The target is an NfeD-like C-terminal domain-containing protein from Cyanobacteriota.

Target sequence: MAFTTQVELFNRPGKARVERPIQPDQQGRVFYGGTYWPARFYDSAEFVNTEVASQLSVVGRQGITLLVAPLMAAVCNL

Starting nanobody, numbered sequentially along the chain: QVQLQESGGGLVQAGGSLRLSCAVSGSISNLKRTGWYRQAPGKQREFVASILGIGIIKYRDSVKGRFTISRDNAKNTVYLQMNSLKPEDTAVYYCNAERFSDTNPFGTDHYWGQGTQVTVSS

Predicted structure:
Amino acid sequence: MAFTTQVELFNRPGKARVERPIQPDQQGRVFYGGTYWPARFYDSAEFVNTEVASQLSVVGRQGITLLVAPLMAAVCNL
Amino acid sequence: QVQLQESGGGLVQAGGSLRLSCAVSGSISNLKRTGWYRQAPGKQREFVASILGIGIIKYRDSVKGRFTISRDNAKNTVYLQMNSLKPEDTAVYYCNAERFSDTNPFGTDHYWGQGTQVTVSS
Repeated sequence: MAFTTQVELFNRPGKARVERPIQPDQQGRVFYGGTYWPARFYDSAEFVNTEVASQLSVVGRQGITLLVAPLMAAVCNL
Repeated sequence: QVQLQESGGGLVQAGGSLRLSCAVSGSISNLKRTGWYRQAPGKQREFVASILGIGIIKYRDSVKGRFTISRDNAKNTVYLQMNSLKPEDTAVYYCNAERFSDTNPFGTDHYWGQGTQVTVSS
């Protein structure tokens, strides 16, 4: 039986600061909107290695988990 | 689940243009990426271009500046505009889609079309 939480993409990307690094197969934690959220990459095969305190684009969410991408990648390729 | 149907291939002289289309249907919620691969006789299938649901676009280096990928969300169709075609672009072009897995937040489901032939004569 398949269970799905709808991916919600944001019309306007936000910004988050990395608190716990995000791995391709393990969610991390970011500071966004005044509090902390679990986060994973929108596309783990495409996006790699996140340093603590670096900034990422918040492009959507699935449940309480934010979907993030590199800042320039989300803006420059639309 | 997800069906992909390519169209727009054909025979064209070098320097010409073609526009490929990929109609995407079925369970298309949670699509993560759509794109194009190609395979020439005797060679491995290779990446050409992709577009993420968030709009990030990537190209194989050898097609940058000549090919443009785009998406029409109202029609659920992905396009590949191919300009300045060269004989080395001759291949079967396959549409590919990646969907977020329903059961694994880190998982991806992959779908392929049947391909459309592009032949560029010198």

The structures here are computed rather than measured, so every effect on binding is a prediction.

Trial 1 makes G55N, I57L, F100W and F106I in the nanobody, and predicted binding is greatly reduced. In the starting design, CDR3's F100 rests against target V7 and Y42, and F106 against P24 through Q27 and R40. Resizing these rings may spoil the fit, but the variant cannot be placed reliably enough to tell.

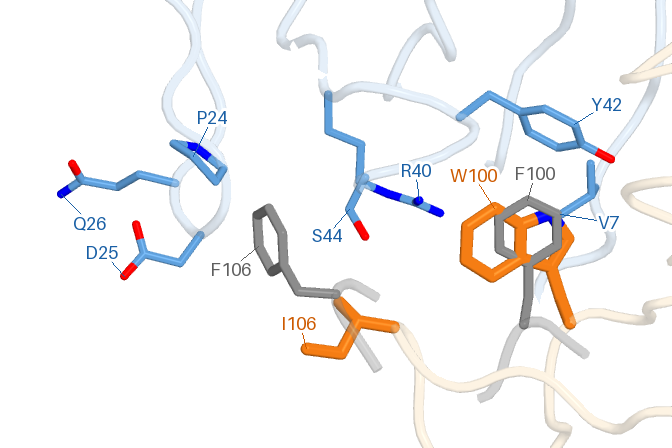
F106I and F100W near target V7, D25, R40 and Y42, with old side chains gray, new ones orange and target residues blue. Here and below, any dashes link polar atoms that lie close in one sampled model; the text goes by what most predictions agree on, which may be fewer bonds.

With I54L and D102K in trial 2, the modelled interface deteriorates sharply, leaving no dependable pose. CDR2's I54 had nestled among target L9, Y42 and V59, and D102 had touched target T4. Either the shifted branch or the reversed charge could be responsible.

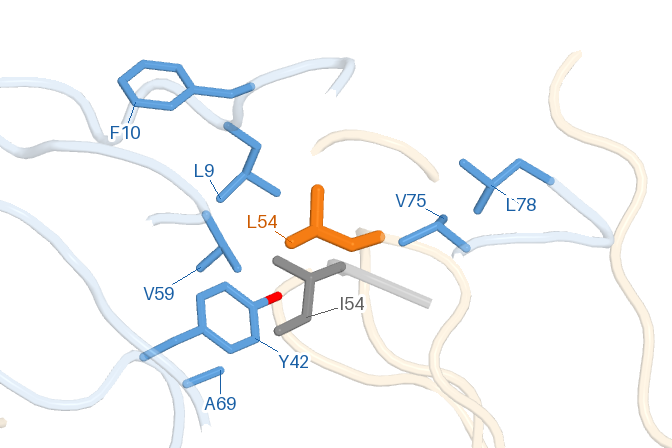
I54L beside target L9, Y42 and V59.

Trial 3 combines L52F, I54Q and I57R and is far less likely to bind, by the model. Its placement is uncertain, but glutamine would bring a polar amide to the hydrophobic patch around binder position 54, and phenylalanine might crowd target Y42, L52's partner.

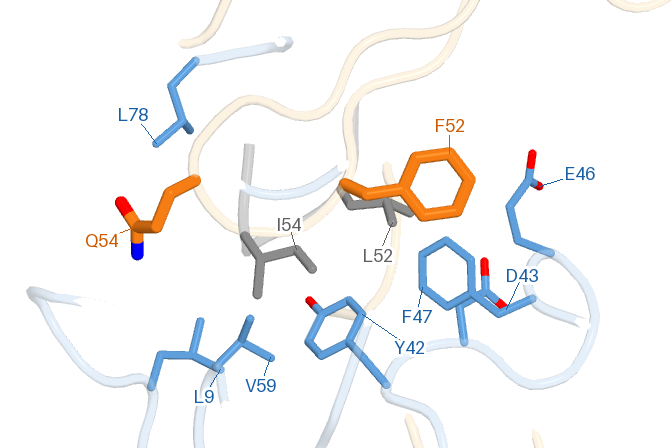
I54Q and L52F, overlaid on the earlier pose, near target L9, Y42 and V59.

In trial 4, N30S, L52W, F100Y and T103D lower predicted affinity. CDR1's N30 had hydrogen-bonded to the target's V7 backbone, T103 had touched target A2, and both enlarged side chains replace neighbours of target Y42. Without a trustworthy complex, the cause stays open.

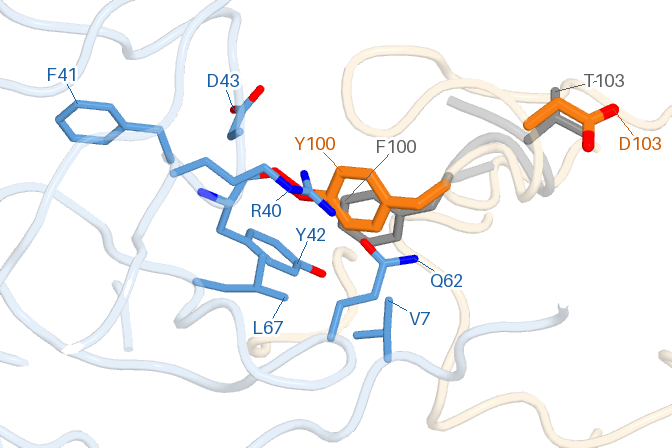
F100Y and T103D near target V7, R40 and Y42.

Trial 5 tries I54L, G55N, K58S and D102Y, which together are expected to hurt badly. No clear binding mode emerges. Serine cannot reproduce K58's salt bridge to target E46, although I54L and G55N also appear in earlier losses.

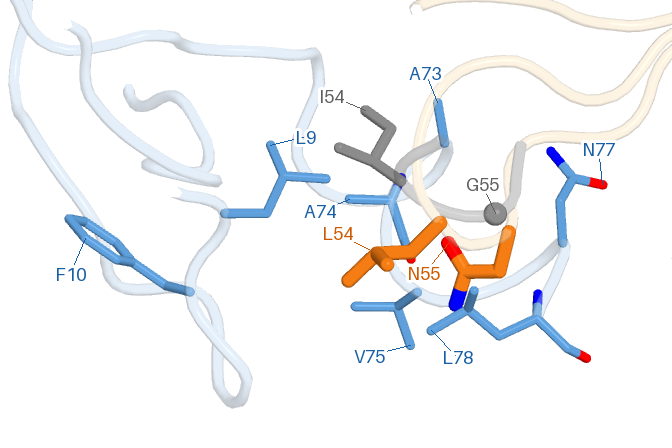
I54L and G55N, overlaid on the earlier pose, near target L9, V75 and N77.

For trial 6, with G53P, P105I and G107K, predicted binding is reduced and the docking is ambiguous. Binder G53 and P105 had made backbone hydrogen bonds to target Y42 and R40 respectively, while G107 had no consistent partner. Moving prolines and removing glycines may reshape both loops.

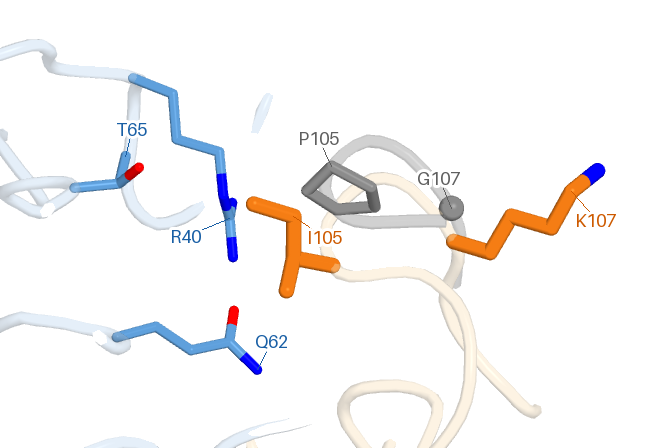
P105I and G107K near target R40, Q62 and T65.

Trial 7 introduces N30Y, K32Y and F106H, and predicted affinity is much lower, with no settled orientation. Binder K32 had leaned on target Y42 and paired with D43. Tyrosine forfeits that charge, and histidine offers the target's P24 loop a smaller, more polar ring.

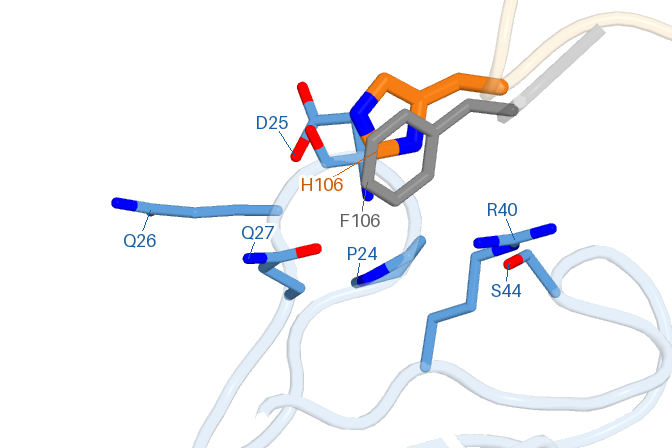
F106H, overlaid on the earlier pose, beside target P24, D25, Q26 and R40.

R33D and G53A make the trial 8 variant less likely to bind, by the model. The pose is unresolved, but repulsion is a reasonable inference: binder R33 had formed salt bridges with target D43 and E46, and aspartate puts a like charge there.

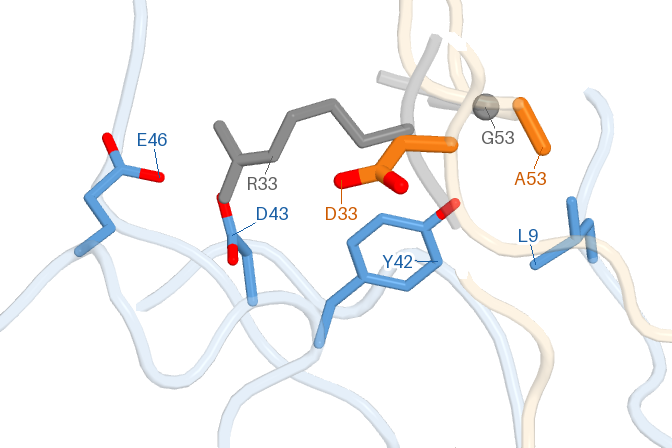
G53A and R33D near target Y42, D43 and E46.

Trial 9 pairs I56F with F106W, and the modelled interface improves. Binder I56 had touched target F47 and A73; phenylalanine keeps both and reaches A69, P70 and A74. W106 covers target D25 through Q27 and R40, giving up P24. Elsewhere, binder L52 gains target D43, and K58 loses its packing on E46. Broader rings probably cover these surfaces better, though their contributions cannot be separated. This becomes the running best.

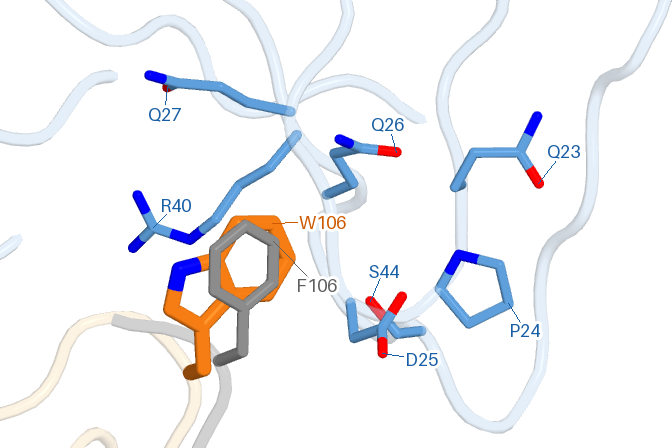
F106W beside target D25, Q26, Q27 and R40.

Adding K32L, R33K and G55V in trial 10 greatly reduces predicted binding, and the model cannot settle on a complex. Leucine removes binder K32's charge beside target D43, and lysine may not match R33's reach. G55 had only grazed target A74 and V75.

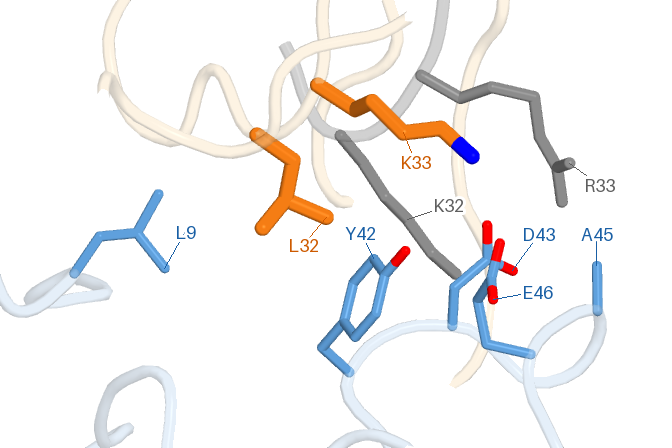
R33K and K32L near target Y42, D43 and E46.

In trial 11, L52M, G55T and F100V lower predicted affinity steeply. Binder L52 had lain against target Y42, D43 and F47. Valine would offer target V7 and Y42 less surface than F100, and threonine restricts a flexible glycine position, but the pose is too doubtful to assign blame.

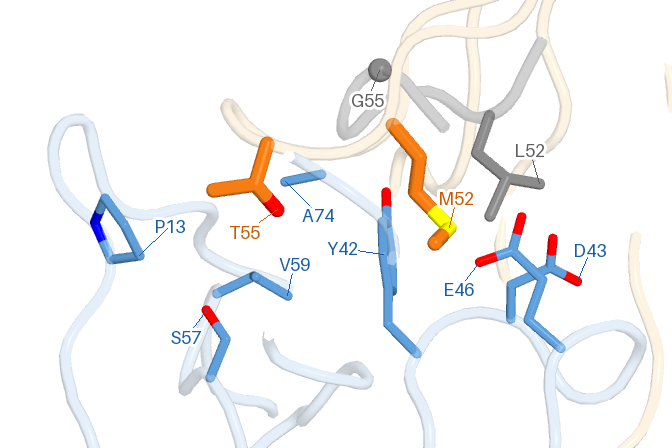
L52M and G55T near target Y42, D43 and A74.

Trial 12 brings L31I, G53N, G55K and F56V, and the modelled interface deteriorates severely, with no credible arrangement. Binder L31 had only brushed target Y42, whereas F56 had spanned target F47 to the A69–A74 stretch, probably too wide a surface for valine.

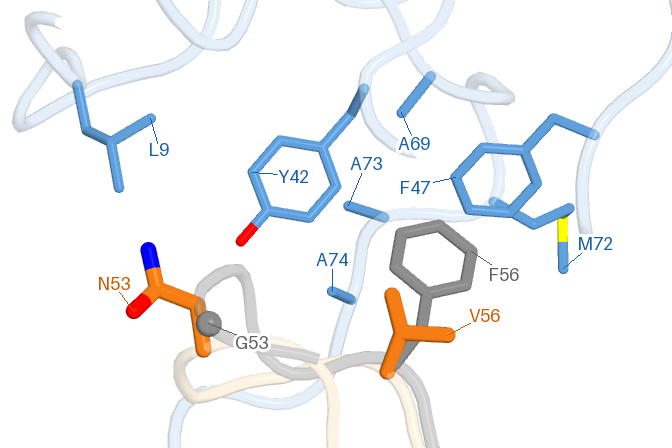
F56V and G53N, overlaid on the earlier pose, near target Y42, F47 and A69.

I54R and W106D, in trial 13, are expected to hurt greatly. Although the variant's position is uncertain, arginine would carry charge toward target Y42 and V59, and aspartate would replace a broad ring with an acid near target D25.

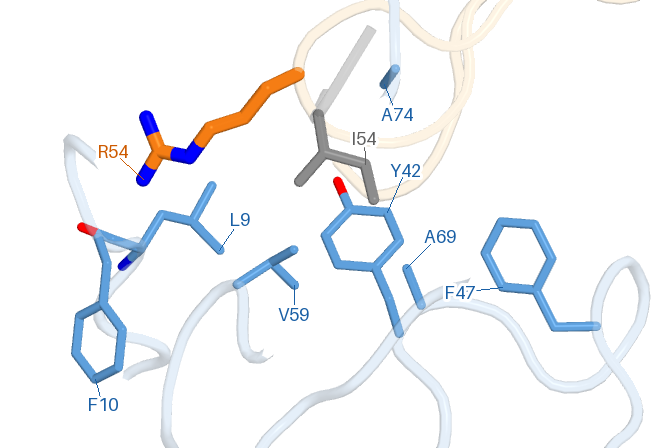
I54R, overlaid on the earlier pose, near target L9, Y42 and V59.

With L52M, G53V and I57V in trial 14, predicted binding is improved. M52 keeps leucine's partners and adds target E46. V53 trades glycine's backbone hydrogen bond with target Y42 for hydrophobic contact with L9, while V57, like isoleucine, just skims target N77. Binder F56 picks up target M72, and K32 loses its salt bridge to D43. Fuller packing plausibly outweighs the polar losses, and L52M's presence here suggests that its companions caused the drop in trial 11. All three mutations join the running best.

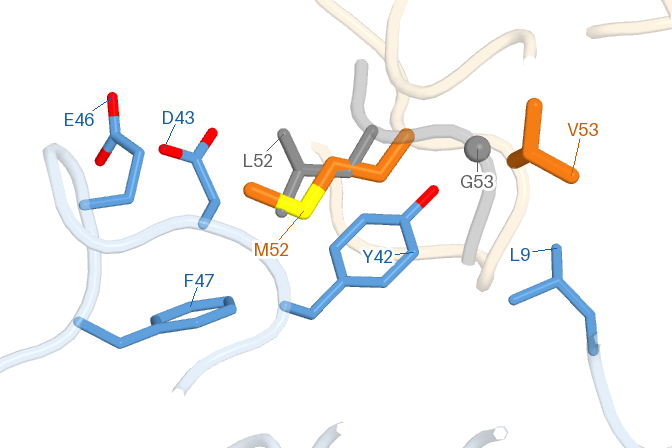
L52M and G53V beside target L9, Y42, E46 and F47.

Trial 15 makes D102Q, N104Q, P105R and H110N, and predicted affinity is higher. Binder P105 had been only loosely near target R40 and Q62; arginine hydrogen-bonds to Q27 and T65, with backbone-mediated bonds to R40 and Q62. Its long, donor-rich side chain seems suited to this polar surface. Q102 meets target F3 and bonds backbone to backbone with T4, already aspartate's partner. Binder positions 104 and 110 still make little or no contact. K32 regains its salt bridge to target D43, while R33 loses E46 and I54 loses L9. The whole set is carried forward.

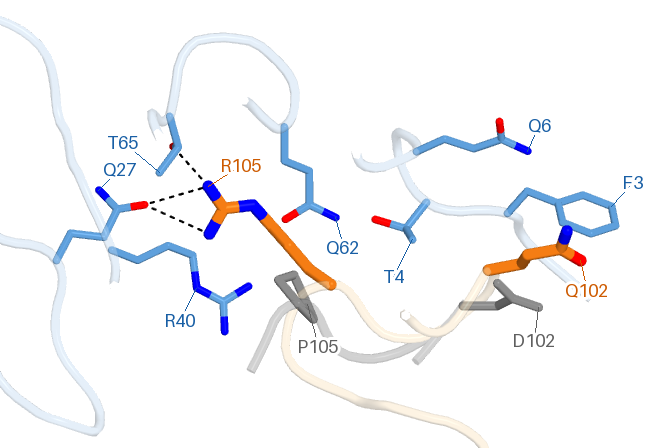
P105R and D102Q near target F3, T4, Q27, R40, Q62 and T65.

After I54M, F56L and T103V in trial 16, the nanobody is far less likely to bind, by the model. M54 leaves target Y42 and spreads toward F10, R12, P13, M72 and V75. L56 retains only target M72, and binder M52 loses D43, E46 and F47. V103 adds target F3 to M1. CDR2 appears to have shifted, and its new contacts seem a poor exchange for those around target F47.

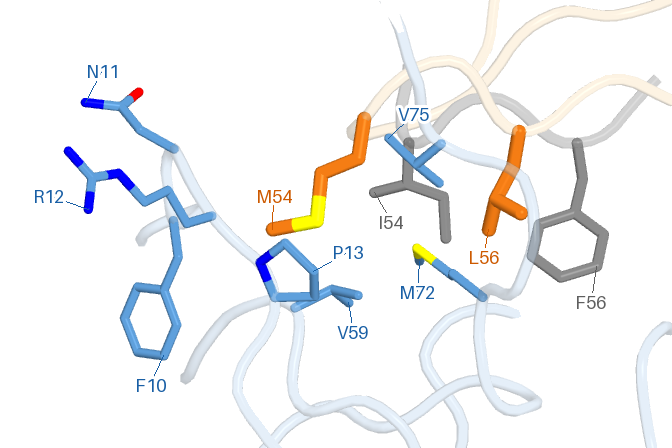
I54M and F56L near target F10, P13, V59 and M72.

Trial 17 tests F100L and S101Y, and predicted binding falls a long way. L100 still meets target V7 and Y42, while Y101 lacks even serine's slight contact with T4. Binder Q102 loses target F3 and T4, and V53 loses L9, so the damage may be indirect, through a displaced CDR3.

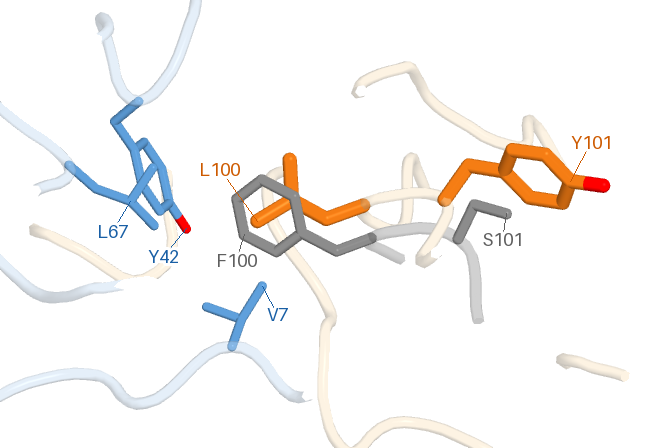
F100L and S101Y near target V7, Y42 and L67.

With V53P, F56I, Q102D and W106F in trial 18, the modelled interface deteriorates markedly. P53 still touches target L9, but I56 keeps only F47. D102 exchanges target F3 and T4 for a backbone hydrogen bond with T5, and F106 leaves D25 through Q27 for Q62 and T65, retaining R40. Binder M52, T103 and R105 also shed contacts. The reversions are consistent with larger rings helping at binder positions 56 and 106, without isolating either.

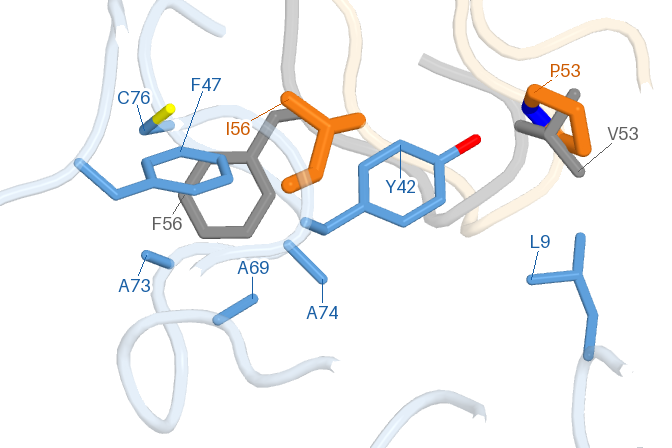
F56I and V53P near target L9, Y42, F47 and A69.

The best design overall comes from trial 15, with a confidently modelled interface and predicted binding far above the start. It carries L52M, G53V, I56F, I57V, D102Q, N104Q, P105R, F106W and H110N.

Final sequence: QVQLQESGGGLVQAGGSLRLSCAVSGSISNLKRTGWYRQAPGKQREFVASIMVIGFVKYRDSVKGRFTISRDNAKNTVYLQMNSLKPEDTAVYYCNAERFSQTQRWGTDNYWGQGTQVTVSS

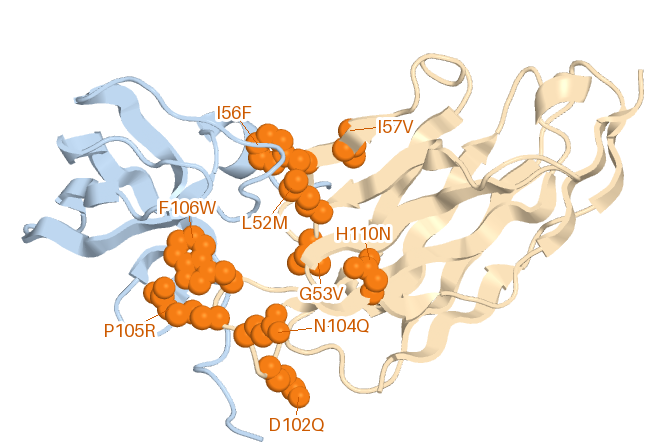
The final complex, with the target pale blue, the binder pale orange and mutated side chains as orange spheres.

The predictions favor hydrophobic coverage of target V7, L9, Y42, F47 and V59, supplied by binder M52, V53, I54 and F100, with an aromatic F56 extending to target A69, P70 and M72. Alongside this, the acidic target residues D43 and E46 suit positive partners, here binder K32, R33 and K58. In CDR3, the models prefer a broad W106 against target D25 through Q27 and R40, a long hydrogen-bond donor at binder 105, and Q102 pairing through its backbone with target T4.

They argue against removing those positive charges, shrinking the rings at binder 56 and 106, or replacing G55, I54 or F100, even conservatively. Because every trial changes several residues at once, these remain predicted preferences for combinations, with no single mutation tested alone.